Nanobody design against a von Willebrand factor A domain-containing protein

A helix-borne glutamate marks this site: all three CDRs of the starting nanobody (VHH) meet it. It belongs to the target, von Willebrand factor A domain-containing protein 5A-like from Percomorphaceae, possibly represented here by a single domain. All structures and binding effects below are predicted by computation, and none is measured.

Target sequence: TIIRFCLYSILYFPAAVPEQPPRDPLLQLVSLQEASGCWLLDPALAAALGKTDEEMEKSKPEKASSEVWATILALIWIHGFKMDAKDEWELLAVKAASWLQAHKAPCVSECVDAGNVLLGCSVKKEALGL

Starting nanobody: QVQLQESGGGLVQPGGSLRLSCAASGSTAGISLIGWYRQVPGKERELVATINRKGRTLFADSARGRFTISRGNAKNTVYLQMNNLKPEDTAVYYCWSFSFSYSGGSTWGQGTQVTVSS

Predicted structure:
Amino acid sequence: TIIRFCLYSILYFPAAVPEQPPRDPLLQLVSLQEASGCWLLDPALAAALGKTDEEMEKSKPEKASSEVWATILALIWIHGFKMDAKDEWELLAVKAASWLQAHKAPCVSECVDAGNVLLGCSVKKEALGL
Amino acid sequence: QVQLQESGGGLVQPGGSLRLSCAASGSTAGISLIGWYRQVPGKERELVATINRKGRTLFADSARGRFTISRGNAKNTVYLQMNNLKPEDTAVYYCWSFSFSYSGGSTWGQGTQVTVSS
């Protein structure tokens, strides 16, 4: 089916499917958001975004904290790939943008540029509320 | 273009209440979120509360339990009811709206002063 096509071609060997069906990446991402609004730069986030830890670390601008980078990546991903589900994530996106504003990240534009390249998106900083 | 007009700010004693109003006009059909930020001099603006078109709300920790946000039915008006006010709630409160459309983004009101002082 279409569901298996997306998850099968990217992440899994089908022989062991029984105990954990592939998860909806949006549900994965949402579950990882910290109470403060940010995301952590960790293997769970990488998996939700369809990337490896190495790819995400390599692309991080030097001046960005891991939390700022991870949070901007999460925002780019949901805006770039999940606009059809906007009603499900828009409040969480506001919480994340609020967190970024409170931490006064000096490298937001650089992170958005690098994140667009990494994720294959072209989301504008303004569309992220930043 | 969206225009936002705040009202309801003022001076109040600790423990008191104020109700802020924000009226949105112009091309309001594209607004996804509308709400309130506040700014203390020398600090960044911080989220206070927001509400989406379905009525779901998000509050900052400092506001949860003391503030409520609601939408007026037909007028694209949003209300922030602030109860049990504390001196640390003193700030300029800005109405804010957000559109996810490609040409959208944030729109800000001019702000209304809230001062909580004994």

Numbering is sequential along each chain, not an antibody scheme. Target residues are labelled as such; all others are the nanobody's. Each variant is compared with the template, the best design so far, initially the starting nanobody.

1. N52P changes a CDR2 asparagine that hydrogen-bonds to target E90, and G105H a CDR3 glycine that grazes target E126. The variant scores far below the template. It has no reliable placement on the target. Proline cannot donate a hydrogen bond and restricts the backbone, either of which may contribute.

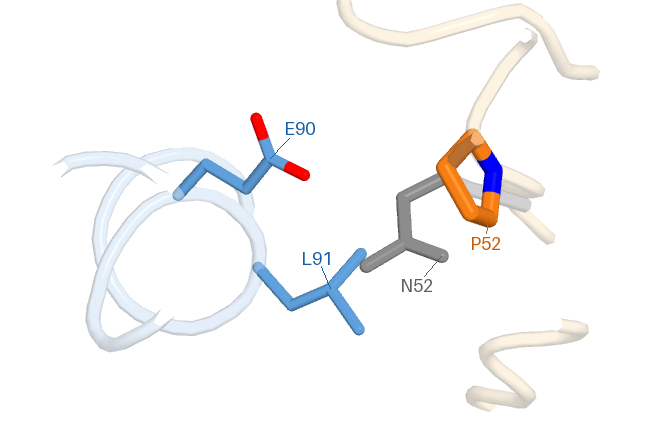
N52P near target E90 and L91, overlaid on the template's pose, with the old side chain gray, the new one orange and target residues blue. Throughout, dashed lines are the polar contacts of just the one model drawn; a bond that most other predictions lack is treated as absent in the text.

2. S32I replaces a CDR1 serine hydrogen-bonded to target K86. F100M replaces the CDR3 ring lying against target H79, M83, K86, W89 and E90. The predicted effect is strongly negative, and the binding geometry becomes uncertain. Losing either the polar partner for the lysine or the broad aromatic face could be responsible.

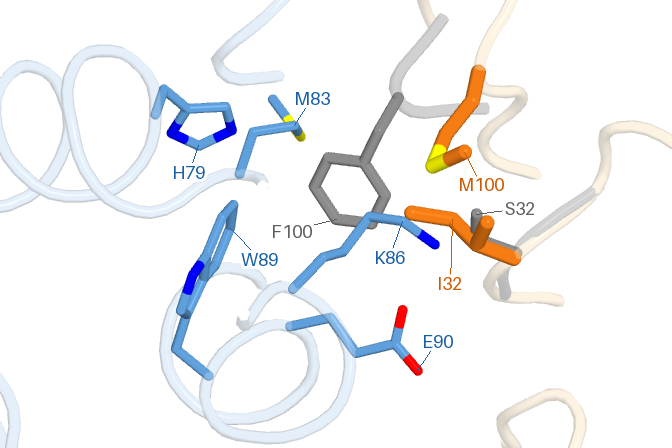
F100M and S32I overlaid on the template's pose, with target H79, M83, K86, W89 and E90.

3. N52K exchanges the hydrogen-bond partner of target E90, while G105P alters the glycine at the edge of target E126. This pair ranks much lower, without a dependable pose. Lysine complements glutamate in charge but may be too long here, and proline may distort CDR3.

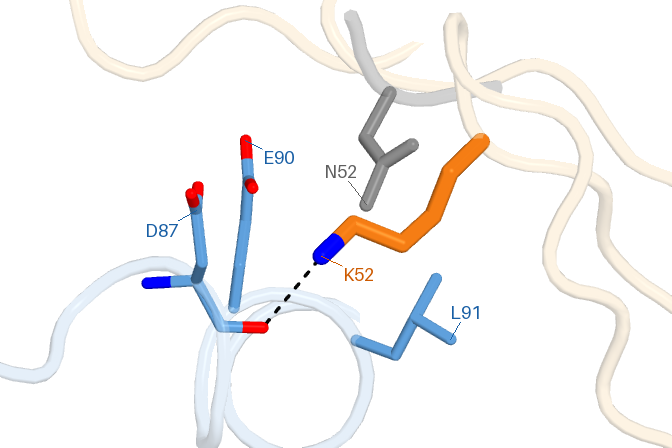
N52K with target D87, E90 and L91.

4. R56Y and T57P change CDR2 neighbours: the arginine rests on target L91 and the threonine just reaches it. The variant is far inferior by the score. No pose is trustworthy. Proline may disrupt the local backbone, though tyrosine's part cannot be separated.

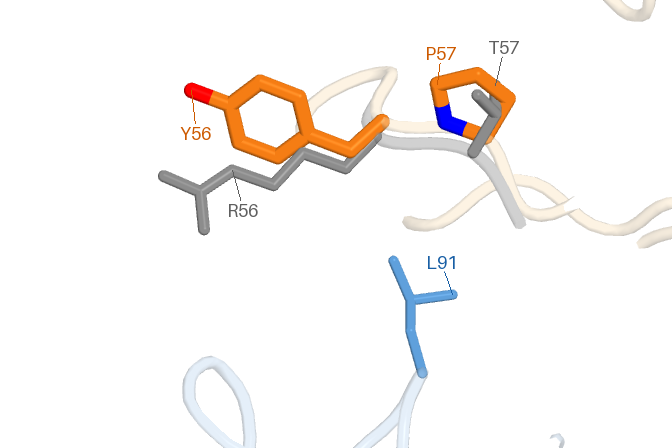
R56Y and T57P beside target L91.

5. F100L swaps the ring in the patch around target W89, and G105A adds a methyl group where glycine skims target E126. Together they are predicted to impair binding severely, leaving the placement unresolved. Leucine may cover the patch less well, or the loop may need glycine's flexibility.

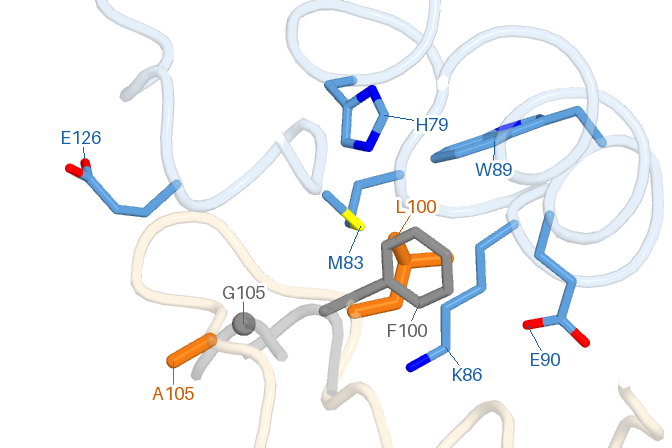
F100L and G105A with target H79, M83, K86, W89, E90 and E126.

6. F100W enlarges the ring that lies between target H79 and E90. S106H changes a CDR3 serine in marginal contact with target G129. The result ranks far lower and cannot be positioned with confidence. If tryptophan is the cause, the patch demands a particular size as well as aromatic character.

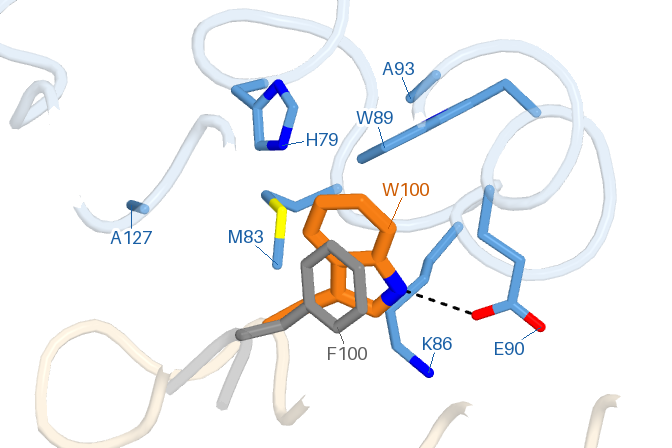
F100W with target H79, M83, K86, W89, E90, A93 and A127.

7. L33Y replaces the CDR1 leucine resting against target E90, and F100Q the phenylalanine against target W89 and its neighbours. The predicted effect is again heavily negative, with no settled pose. Tyrosine may crowd the glutamate, while polar glutamine probably substitutes poorly for a hydrophobic ring.

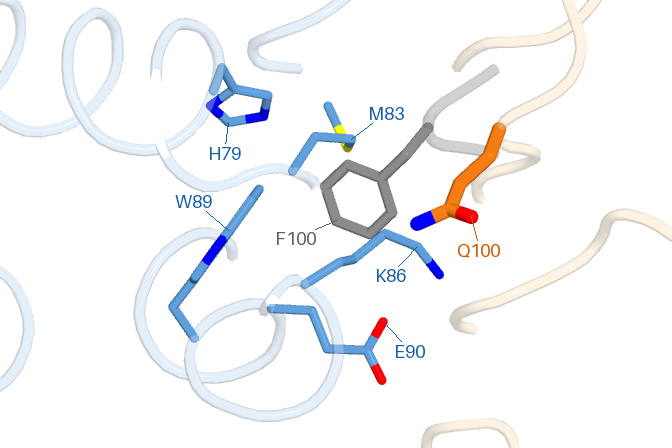
F100Q overlaid on the template's pose, with target H79, M83, K86, W89 and E90.

8. T50M lengthens a CDR2 threonine that brushes target L91 and V94, and N52A trims the asparagine bonded to target E90. The variant scores far below the template, and its placement is unreliable. Alanine cannot keep the hydrogen bond, and methionine may not fit.

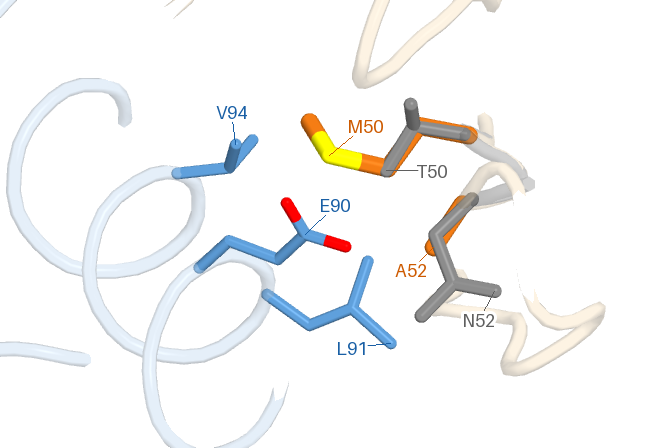
T50M and N52A overlaid on the template's pose, near target E90, L91 and V94.

9. A29S alters a CDR1 alanine with no lasting target contact, and L33F the leucine against target E90. By the score this design is greatly inferior, and no convincing pose emerges. Both aromatic replacements at 33 accompany large drops, suggesting limited room, although neither is tested alone.

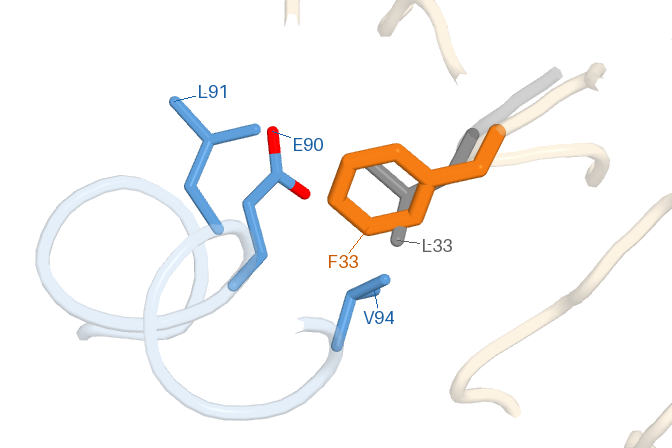
L33F with target E90, L91 and V94.

10. T50N changes the threonine bordering target L91 and V94, and S106E the serine bordering target G129. The pair is predicted to impair binding greatly, and the arrangement of the complex is uncertain. Such light original contacts do not explain the drop.

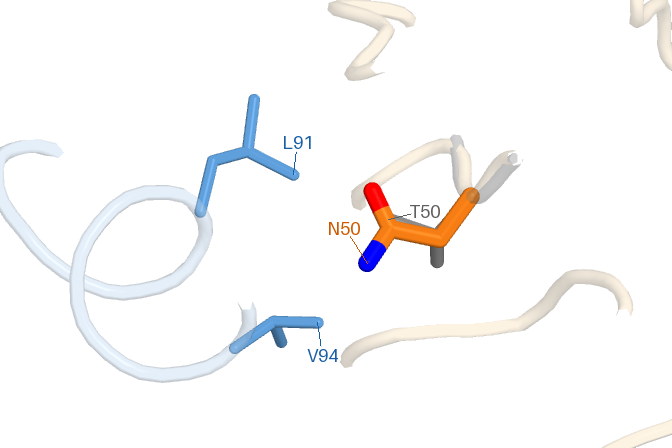
T50N overlaid on the template's pose, near target L91 and V94.

11. N52A and F100L together change the hydrogen-bond donor to target E90 and the ring beside target W89. The variant ranks far lower, again lacking a credible pose. Each has now appeared with different partners and similar results, which suggests that the original side chains matter without isolating either.

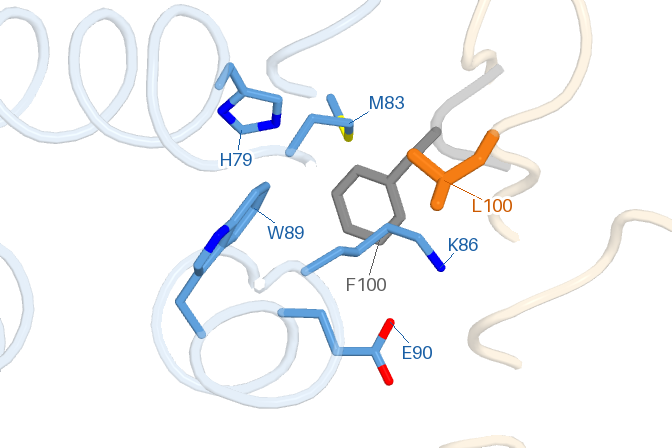
F100L overlaid on the template's pose, with target H79, M83, K86, W89 and E90.

12. S32D replaces the serine hydrogen-bonded to target K86, and S101T a CDR3 serine without steady target contact. The variant is superior by the score and becomes the template. D32 lies against target K86 and forms a salt bridge with it, while T101 makes no lasting contact. The charge pair probably outweighs any repulsion from nearby target E90, though threonine could also contribute.

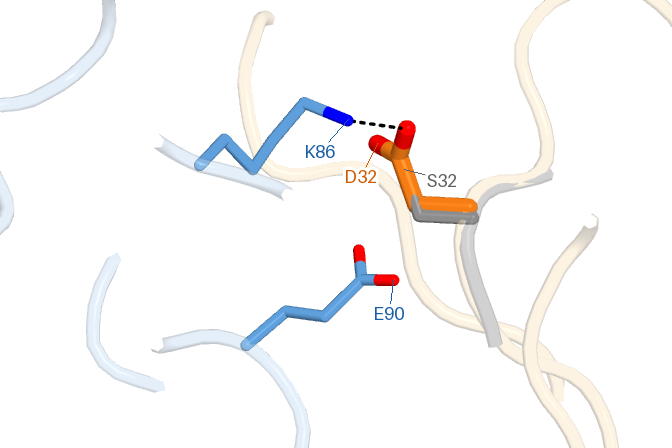
S32D with target K86 and E90.

13. F98I replaces a CDR3 ring resting on target G129, and F100I the ring touching target H79, M83, K86, W89 and E90. The variant scores below the template, which is retained. I98 only skims target E126, A127 and G129, and I100 keeps the old contacts except target H79. Elsewhere, L33 gains target L91 and Y37 hydrogen-bonds to target Q101, but L47 and L58 lose target V94. Reduced hydrophobic coverage may explain the decline.

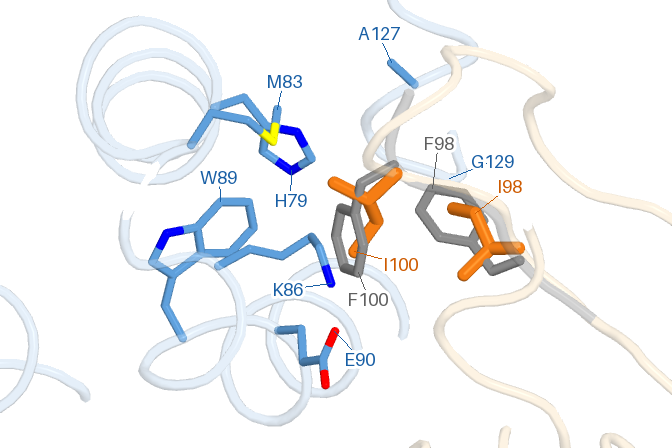
F100I and F98I with target H79, M83, K86, W89, E90, A127 and G129.

14. F98R changes the phenylalanine against target G129, and S103Y a CDR3 serine with no persistent contact. They are predicted to improve binding, and both enter the template. R98 hydrogen-bonds to the backbone of target A127, while Y103 has no steady partner. Framework E44 and the R45 backbone gain hydrogen bonds to target Q101, and L33 reaches target L91. Meanwhile, L47 loses target S98, and F100 loses target M83 and K86. The added hydrogen bonds plausibly outweigh these losses, but neither replacement is isolated.

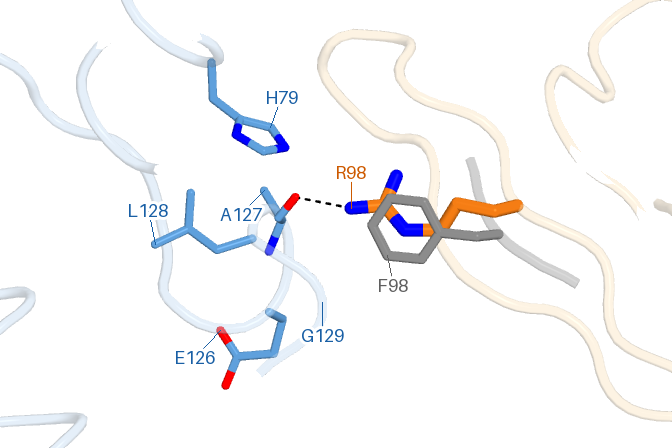
F98R with target H79, E126, A127, L128 and G129.

15. T28I in CDR1 and Y102E in CDR3 replace residues that have no steady contact with the target. The variant ranks higher, and both are kept. I28 still has no regular partner, E102 lightly touches target M83, K124 and A127, and R64 no longer sits near the like-charged target K95. Attraction to target K124 or reduced repulsion may help, but these contacts give no firm explanation.

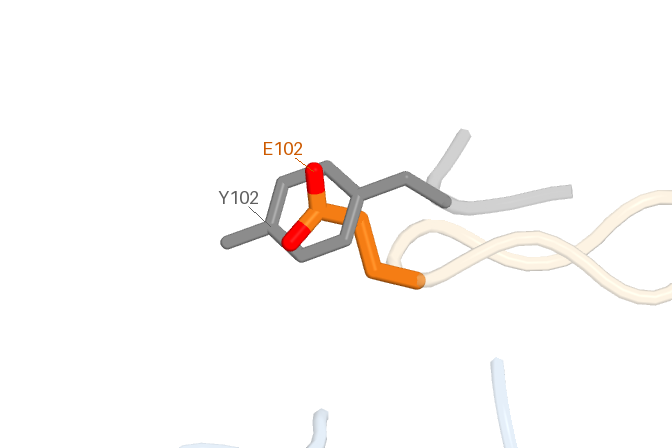
Y102E, with no target residue close enough to be drawn.

The best design overall carries T28I, S32D, F98R, S101T, Y102E and S103Y. It scores far above the starting nanobody, and its interface is predicted with confidence.

Final nanobody: QVQLQESGGGLVQPGGSLRLSCAASGSIAGIDLIGWYRQVPGKERELVATINRKGRTLFADSARGRFTISRGNAKNTVYLQMNNLKPEDTAVYYCWSRSFTEYGGSTWGQGTQVTVSS

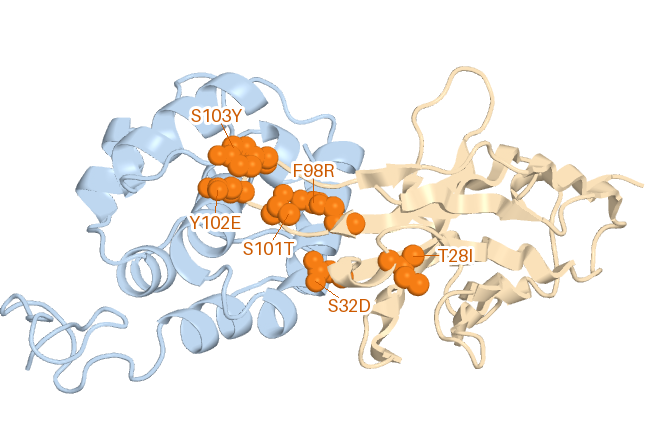
The final complex, with the target pale blue, the nanobody pale orange and side chains that differ from the start as orange spheres.

The predictions favor a binder that surrounds target E90 with a short hydrogen-bond donor at 52, leucine at 33 and phenylalanine at 100, whose ring also covers target H79 and W89. They favor complementary charges alongside: D32 for target K86 and K54 for target D87. Hydrophobic L33, L47 and L58 share the surface formed by target L91, V94 and the chain of K95. At the edges, R98 offers a long donor to the target A127 backbone, and E44 and the R45 backbone pair with target Q101.

Because replacements come in pairs, the cautions are provisional. The predictions favor leaving N52 and F100 intact and avoiding aromatic rings at 33, isoleucine at 32 and prolines at 52, 57 or 105. Even lightly contacting T50, G105 and S106 are best kept, since every variant that changes them ranks far lower.